# Editing a minibinder against a DUF5026 protein

The target was a DUF5026 domain-containing protein from an uncultured Selenomonas species.

Target sequence: MALVITKESPLFDLEKIGVGDFVRARHRTWKEHINGIVVYVCAEKAQIVYLPKIHRATRYFTIRAQEIQNGEWAIVHSRDLASVEKVEMTNGYD

Starting binder sequence: DDDAEEDMDDEEFLRFLKNAAEGMIANPKAFKNPELVIMLRELLDNYEEAMKEGGDEEELSELLKEIKKTLAEILEEAEKEFNAKFGEDDD

Here is the predicted structure of the unmutated complex.
Amino acid sequence: MALVITKESPLFDLEKIGVGDFVRARHRTWKEHINGIVVYVCAEKAQIVYLPKIHRATRYFTIRAQEIQNGEWAIVHSRDLASVEKVEMTNGYD
Amino acid sequence: DDDAEEDMDDEEFLRFLKNAAEGMIANPKAFKNPELVIMLRELLDNYEEAMKEGGDEEELSELLKEIKKTLAEILEEAEKEFNAKFGEDDD
């Protein structure tokens, strides 16, 4: 009989994040925050469009729900720029 | 140097932005500065119309420049609000 490991998978709450929302995010490997706009979101990931300052090339990046659970991101999120929600990066590596 | 995806083509970028602008407009309380979002949406409409009419390359280039400028203004407003809420100088 194979060993079965069941883990609760983290998922985005689509009632709280959606297309058009504003995000300021920093991955733990980044030196600076990036501001952007959510252009796609599903249960497992969100894609954010931004304008890079140096090259002015259009880019986007992906935030995965698993990465948030892992503590890899510092995120400030706002639907309306009047109120904000914050996710703190954690220092714990396993 | 980071996990962000690189350089999408201009048409994919504009499609993504149009979806985002429609989301912001559909929620009329979503952004304190709706004139910027309305302007972005209209510029995106003008770009798409010019493409369909066999677009003058100079006109398309100017519209894309204005779209990127308007997006930069929207993102600057977001940065100001995020800094005001948290008082951080991370940049």
């Amino acid at each position: 009989m194979a060993l079965v490991i069941t883990k609760e998978s983290p998922l985005f709450d689509l009632e709280k994040i959606g297309v058009g929302d504003f995000v300021r995010a920093r991955h733990r490997t980044w030196k600076e925050h990036i501001n952007g706009i959510v252009v796609y979101v599903c249960a497992e990931k969100a894609q954010i469009v931004y304008l890079p300052k140096i090259h002015r090339a259009t880019r986007y990046f992906t935030i995965r729900a698993q990465e948030i659970q892992n503590g890899e991101w510092a995120i400030v999120h706002s639907r309306d720029l009047a109120s904000v929600e914050k996710v703190e990066m954690t220092n714990g590596y396993d | 140097d980071d996990d962000a995806e690189e350089d999408m083509d201009d048409e994919e970028f504009l499609r993504f932005l149009k979806n985002a602008a429609e989301g912001m407009i559909a929620n009329p309380k979503a952004f304190k500065n709706p004139e910027l979002v309305i302007m972005l949406r209209e510029l995106l409409d003008n770009y798409e119309e010019a493409m369909k009419e066999g677009g003058d390359e100079e006109e398309l280039s100017e519209l894309l420049k204005e779209i990127k400028k308007t997006l930069a203004e929207i993102l600057e407003e977001a940065e100001k609000e995020f800094n005001a809420k948290f008082g951080e100088d991370d940049d």

All structures and binding effects here came from computed models of the complex, with nothing measured.

## Candidate 1: p.Phe13Trp and p.Phe82Val

In the binder's helix 1, Phe13 lay against target Val49 and Thr58. Binder Phe82, in helix 3, covered a broad patch including target Phe22, Arg24, Val76 and Val84. The modelled interface improved, and this became the working design.

Trp13 only grazed target Thr58, while Val82 kept target Phe22 and Val84. Binder Leu17 and Ala20 gained packing, so the helices may have settled better, though neither edit could be credited alone.

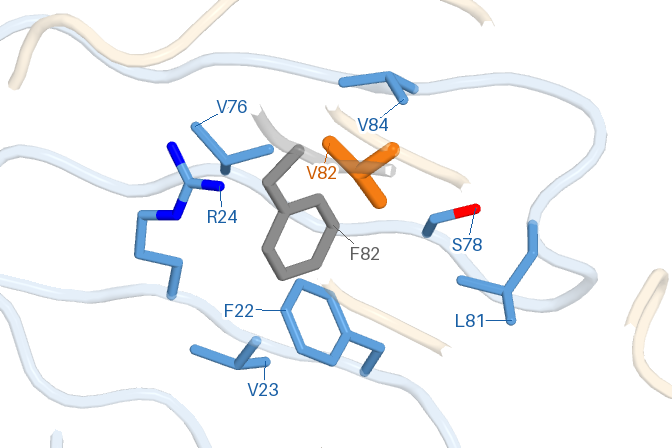
The p.Phe82Val site (old side chain gray, new orange), with target residues in blue, including Phe22, Val76 and Val84. Dashes in these pictures mark polar contacts in a single prediction; a bond that most other predictions lack is treated as absent in the text.

## Candidate 2: p.Ala4Val and p.Ala30Leu

Both alanines sat in binder loops: Ala4 brushed target Tyr60, and Ala30 touched target Leu81 and hydrogen-bonded backbone to backbone with target Asp80. The candidate ranked worse and was dropped.

Val4 found no steady partner. Leu30 met target Arg79 and Asp80 without the backbone bond, suggesting that its bulk displaced the loop.

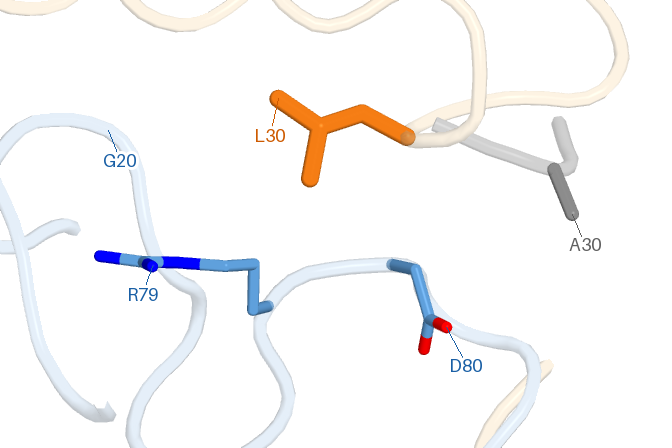
The p.Ala30Leu site by target Arg79 and Asp80, with the old binder laid onto the new pose.

## Candidate 3: p.Asp7Lys and p.Gly23Ile

Binder loop residue Asp7 skimmed target Ala57 and Thr58, as Gly23 in helix 1 did target Val19 and Gly20. The pair was predicted to be neutral and was not kept.

Lys7 grazed target Tyr60 and Ile23 rested on target Val19, a gain perhaps cancelled by packing lost elsewhere in helix 1.

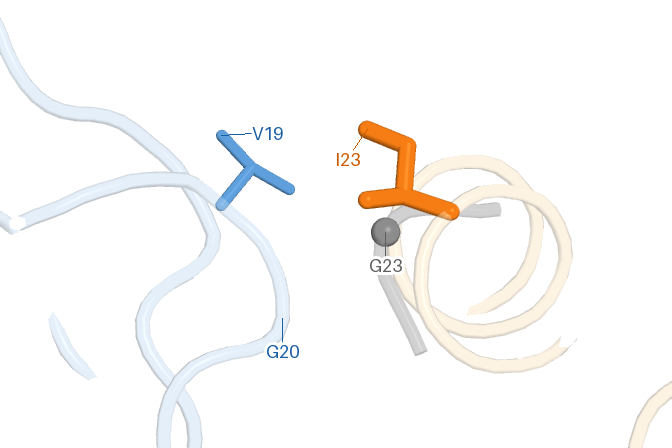
The p.Gly23Ile site beside target Val19 and Gly20.

## Candidate 4: p.Ala20Arg and p.Glu79Asp

Binder Ala20 in helix 1 rested on target Ile37. In helix 3, Glu79 formed a salt bridge with target Arg24 and a hydrogen bond with target Asn35. Predicted to be strongly deleterious, the edits were discarded.

The binder could not be placed reliably, so its contacts were unknown. Arginine may have forced bulk and charge against a hydrophobic surface, and the shorter aspartate may have missed its partners.

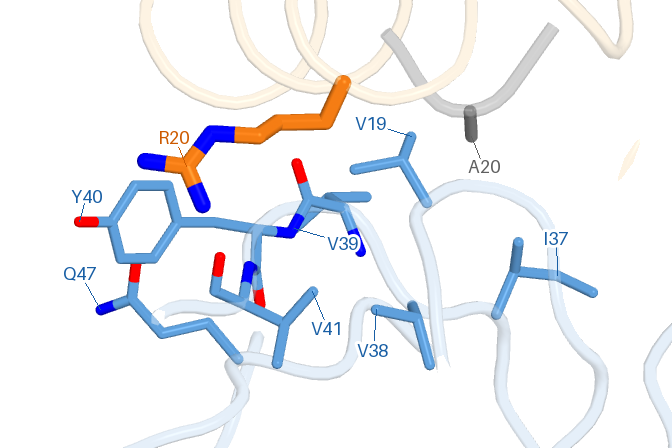
The p.Ala20Arg variant laid onto the earlier pose, near target Val19, Ile37 and Val39.

## Candidate 5: p.Phe16Leu and p.Leu75Phe

Binder Phe16 in helix 1 touched target Val39 and Tyr60, while Leu75 in helix 3 covered target Gly36 and Ile37. The modelled interface deteriorated sharply, and the working design stood.

Leu16 kept only target Val39. Phe75 added target Leu51, but binder Leu17 and Ala20 lost their packing, possibly because the ring propped helix 1 away.

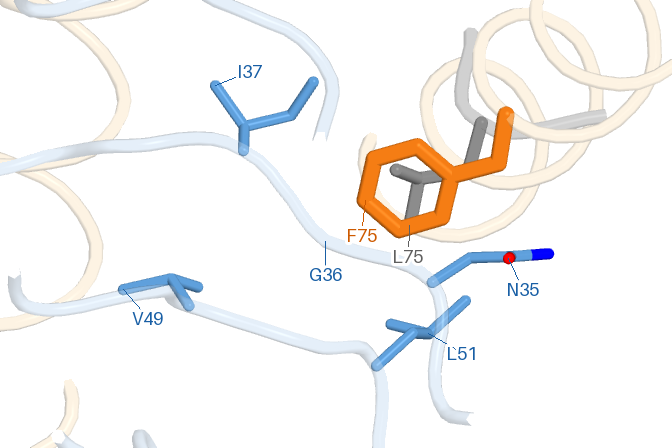
The p.Leu75Phe site with target Gly36, Ile37 and Leu51.

## Candidate 6: p.Phe16Tyr and p.Ala20Leu

Both edits fell in binder helix 1, where Phe16 contacted target Val39 and Tyr60, and Ala20 target Ile37. This candidate ranked far worse and was set aside.

Tyr16 exchanged target Tyr60 for a hydrogen bond to target Gln47, and Leu20 spanned target Ile37 and Val39. Binder Leu17, Asn27 and Lys29 lost contacts, so the larger side chains probably fitted at their neighbours' expense.

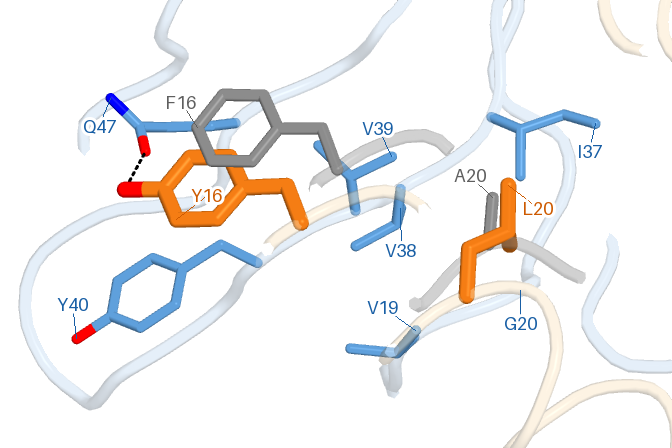
The p.Ala20Leu and p.Phe16Tyr sites with target Ile37, Val39 and Gln47.

## Candidate 7: p.Asp2Pro and p.Pro28Tyr

In the binder's loops, Asp2 had no consistent partner and Pro28 scarcely reached target Asp80. The pair was predicted to be beneficial and entered the working design.

The pose shifted, with Pro2 against target Trp30 and Ile34. Tyr28 lay along target Arg79, Asp80 and Leu81 and hydrogen-bonded to the backbone of target Gly20. A ring tipped with a hydroxyl plausibly suited this partly polar site, although the proline may also have contributed.

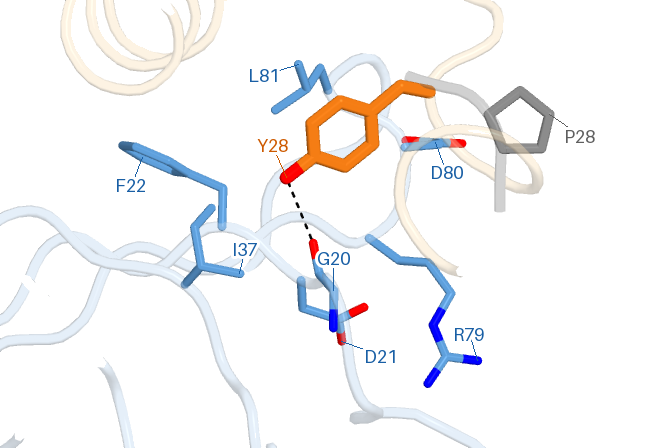
The p.Pro28Tyr site with target Gly20, Arg79, Asp80 and Leu81.

## Candidate 8: p.Ala20Tyr and p.Tyr28Ile

Binder Ala20 now lightly touched a patch around target Ile37, while Tyr28 linked target Gly20 to the target's Arg79 loop. The modelled interface deteriorated greatly, so neither edit was retained.

In a shifted pose, Tyr20 met target Gly20 and Ile37, but Ile28 had no steady contact. Crowding at position 20, loss of the tyrosine anchor, or both could have been responsible.

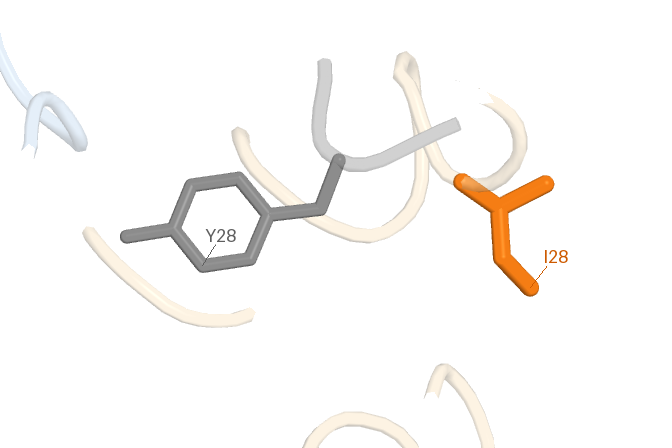
The p.Tyr28Ile site, with the old binder laid onto the new pose and no target residue near enough to draw.

## Candidate 9: p.Asn19Leu and p.Leu75Met

Binder Asn19 in helix 1 grazed target Val19, and Leu75 sat against target Phe22, Asn35, Gly36 and Ile37. The candidate ranked worse and went no further.

Leu19 remained peripheral. Met75 gained target Leu51 but left target Phe22 and Asn35, suggesting that branched leucine matched this surface better than flexible methionine.

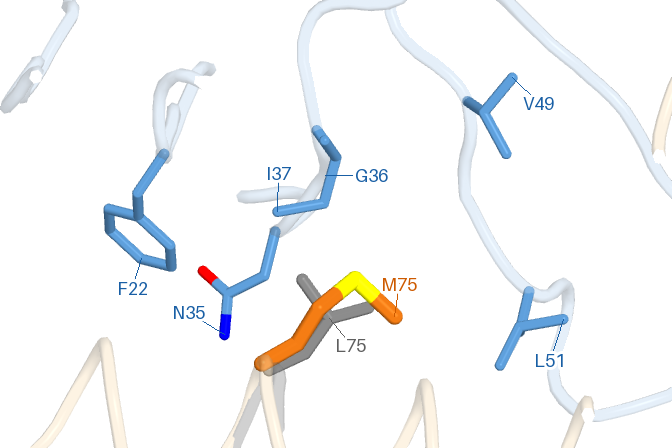
The p.Leu75Met site with target Phe22, Ile37 and Leu51.

## Candidate 10: p.Asn19Gln and p.Val82Gln

Binder Asn19 brushed target Val19, while Val82 packed against target Phe22 and Val84. The glutamines were predicted to be highly deleterious and were rejected.

Gln19 made the same faint contact. Gln82 left both hydrophobic partners for target Val76, hydrogen-bonding to its backbone. That bond may not have repaid the cost of removing water from an amide.

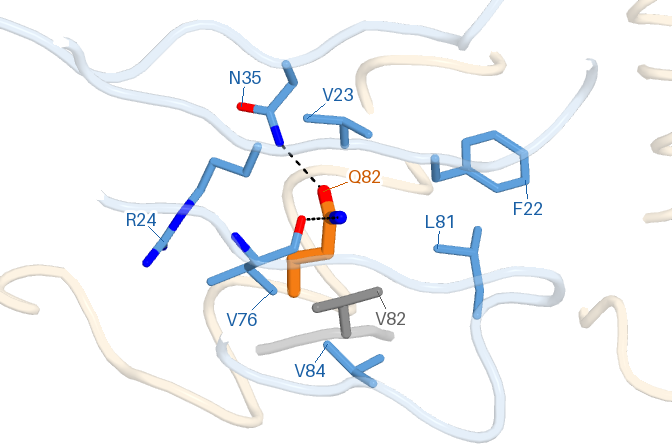
The p.Val82Gln site with target Phe22, Val76 and Val84.

## Candidate 11: p.Phe31Ala and p.Leu71Phe

Binder loop residue Phe31 leaned on target Leu81, and Leu71 in helix 3 on target Leu51. The modelled interface deteriorated, leaving the working design unchanged.

Phe71 spread onto target Ile37, Val49 and Tyr50, whereas Ala31 merely skimmed target Asp80. Binder Tyr28 lost its hydrogen bond, so the Phe31 ring may have supported that loop.

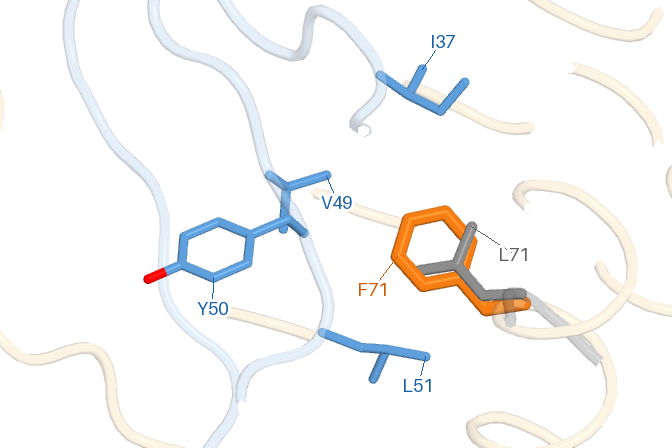
The p.Leu71Phe site with target Ile37, Val49, Tyr50 and Leu51.

## Candidate 12: p.Asn27Asp and p.Glu79Ala

Binder Asn27 in helix 1 touched target Arg79, and binder Glu79 engaged target Phe22, Arg24 and Asn35. The pair ranked worse and was dropped.

Asp27 kept its contact but brought a negative charge near target Asp21. Ala79 retained only target Phe22. Both repulsion and the missing salt bridge and hydrogen bond were plausible costs.

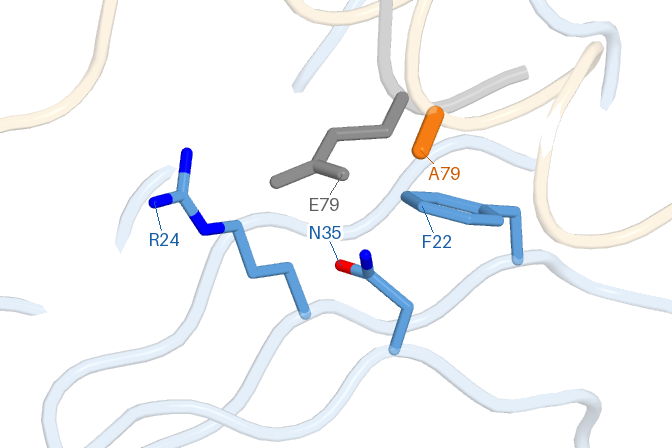
The p.Glu79Ala site with target Phe22, Arg24 and Asn35.

## Candidate 13: p.Ala4Pro and p.Glu6Gln

In the binder's N-terminal loop, Ala4 grazed target Arg59 and Glu6 hydrogen-bonded to target Tyr60. The ranking hardly moved, and the edits were not adopted.

Pro4 remained marginal, while Gln6 lay on target Tyr60 and paired with its backbone. Such bonding needs no side-chain charge, which might explain the tolerance.

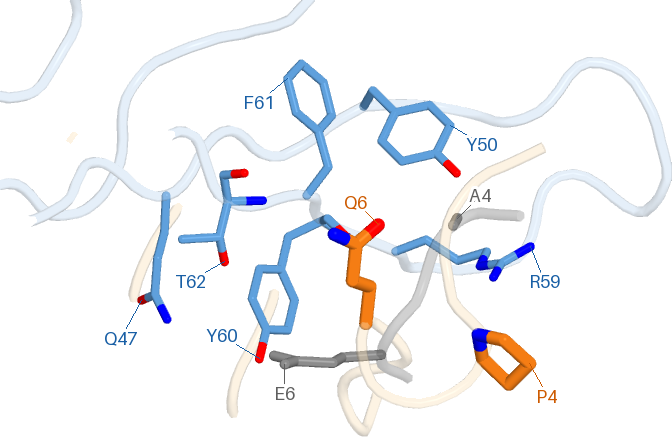
The p.Glu6Gln and p.Ala4Pro sites near target Arg59 and Tyr60.

## Candidate 14: p.Asn27Ser and p.Lys68Arg

Binder Asn27 contacted target Arg79. Lys68, in helix 3, touched target Leu51 and hydrogen-bonded to the backbone of target Arg56. The combination was predicted to be deleterious and was left behind.

Both replacements kept those contacts, so local chemistry offered no clear explanation. Farther away, binder Asp10 and Trp13 lost their hold on target Thr58.

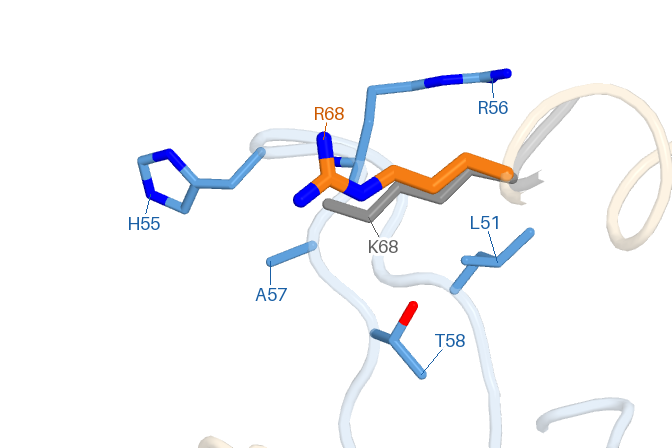
The p.Lys68Arg site with target Leu51 and Arg56.

## Candidate 15: p.Asp10Thr and p.Phe86Leu

Binder Asp10 in helix 1 hydrogen-bonded to target Thr58, and Phe86 in helix 3 covered target Val76, Val84 and Lys86. The modelled interface improved, and both edits joined the working design.

Thr10 gave up the bond, while Leu86 kept the same partners. Binder Glu5 and Glu6 gained backbone hydrogen bonds with target Arg59 and Tyr60, and binder Trp13 reached target Arg59. A better-seated N-terminal segment may have been the benefit, though neither edit was tested alone.

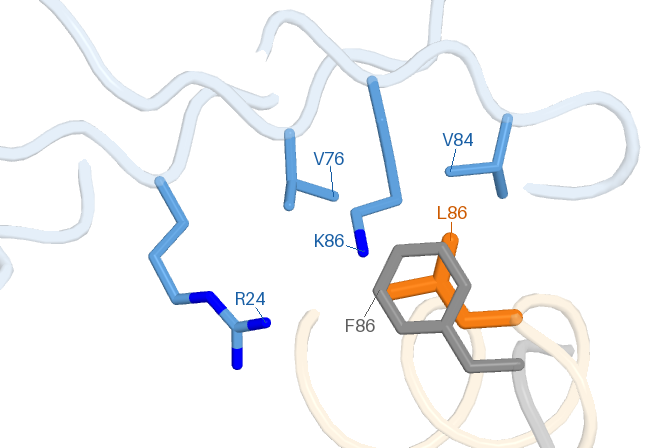
The p.Phe86Leu site with target Val76, Val84 and Lys86.

## Candidate 16: p.Met24Gln and p.Ala78Phe

Binder Met24 in helix 1 lay on target Ile37, and Ala78 in helix 3 nestled against target Phe22 and Leu81. The candidate ranked far worse and was discarded.

Gln24 moved to target Phe22 and Gly20, bonding to the glycine's backbone, while binder Tyr28 lost its own bond there. Phe78 extended to target Val23, Arg24 and Asn35. Competition for that backbone or crowding by the ring may have outweighed the added contacts.

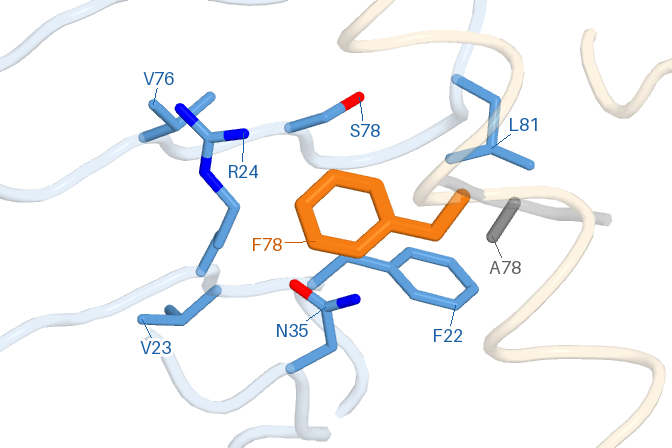
The p.Ala78Phe site with target Phe22, Arg24, Asn35 and Leu81.

## The resulting design

Candidate 15 was the best overall, ranking far better than the start, with a confidently predicted interface. It carried p.Asp2Pro, p.Asp10Thr, p.Phe13Trp, p.Pro28Tyr, p.Phe82Val and p.Phe86Leu.

Final sequence: DPDAEEDMDTEEWLRFLKNAAEGMIANYKAFKNPELVIMLRELLDNYEEAMKEGGDEEELSELLKEIKKTLAEILEEAEKEVNAKLGEDDD

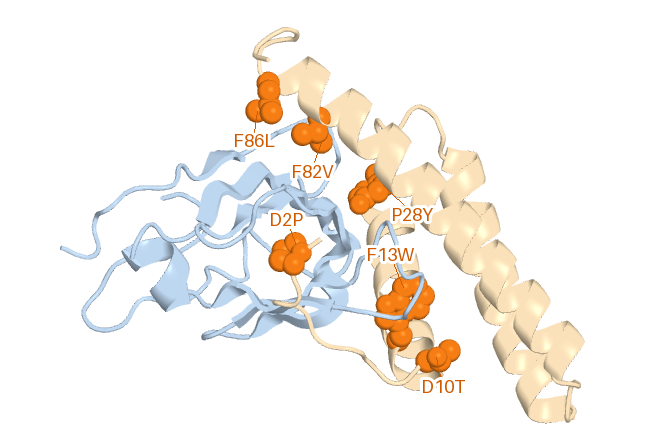
The final complex, with the target pale blue, the binder pale orange and the changed side chains as orange spheres.

## What this target wants from a binder

The predictions favored modestly sized hydrophobic side chains along binder helix 3: Leu71, Leu75, Ala78, Val82 and Leu86, running from target Leu51 across Phe22 to Val84. Beside them, binder Glu79 supplied the charge and reach for target Arg24 and Asn35.

Aromatic residues were favored elsewhere in the binder: Trp13 near target Val49 and Arg59, Phe16 on target Val39, and Tyr28 and Phe31 on target Leu81, with the tyrosine also bonding to target Gly20. The binder's N-terminal loop added backbone hydrogen bonds along target Thr58 to Tyr60 and salt bridges to target Arg59.

Because the edits came in pairs, single-position lessons remained inferences. The predictions argued against bulk at binder positions 20 and 78, rings at 71 and 75, polar replacements at 24 and 82, shortening Glu79, and negative charge near target Asp21. Larger side chains often gained contacts in candidates that ranked worse, so each local gain had to be weighed against what the rest of the interface lost.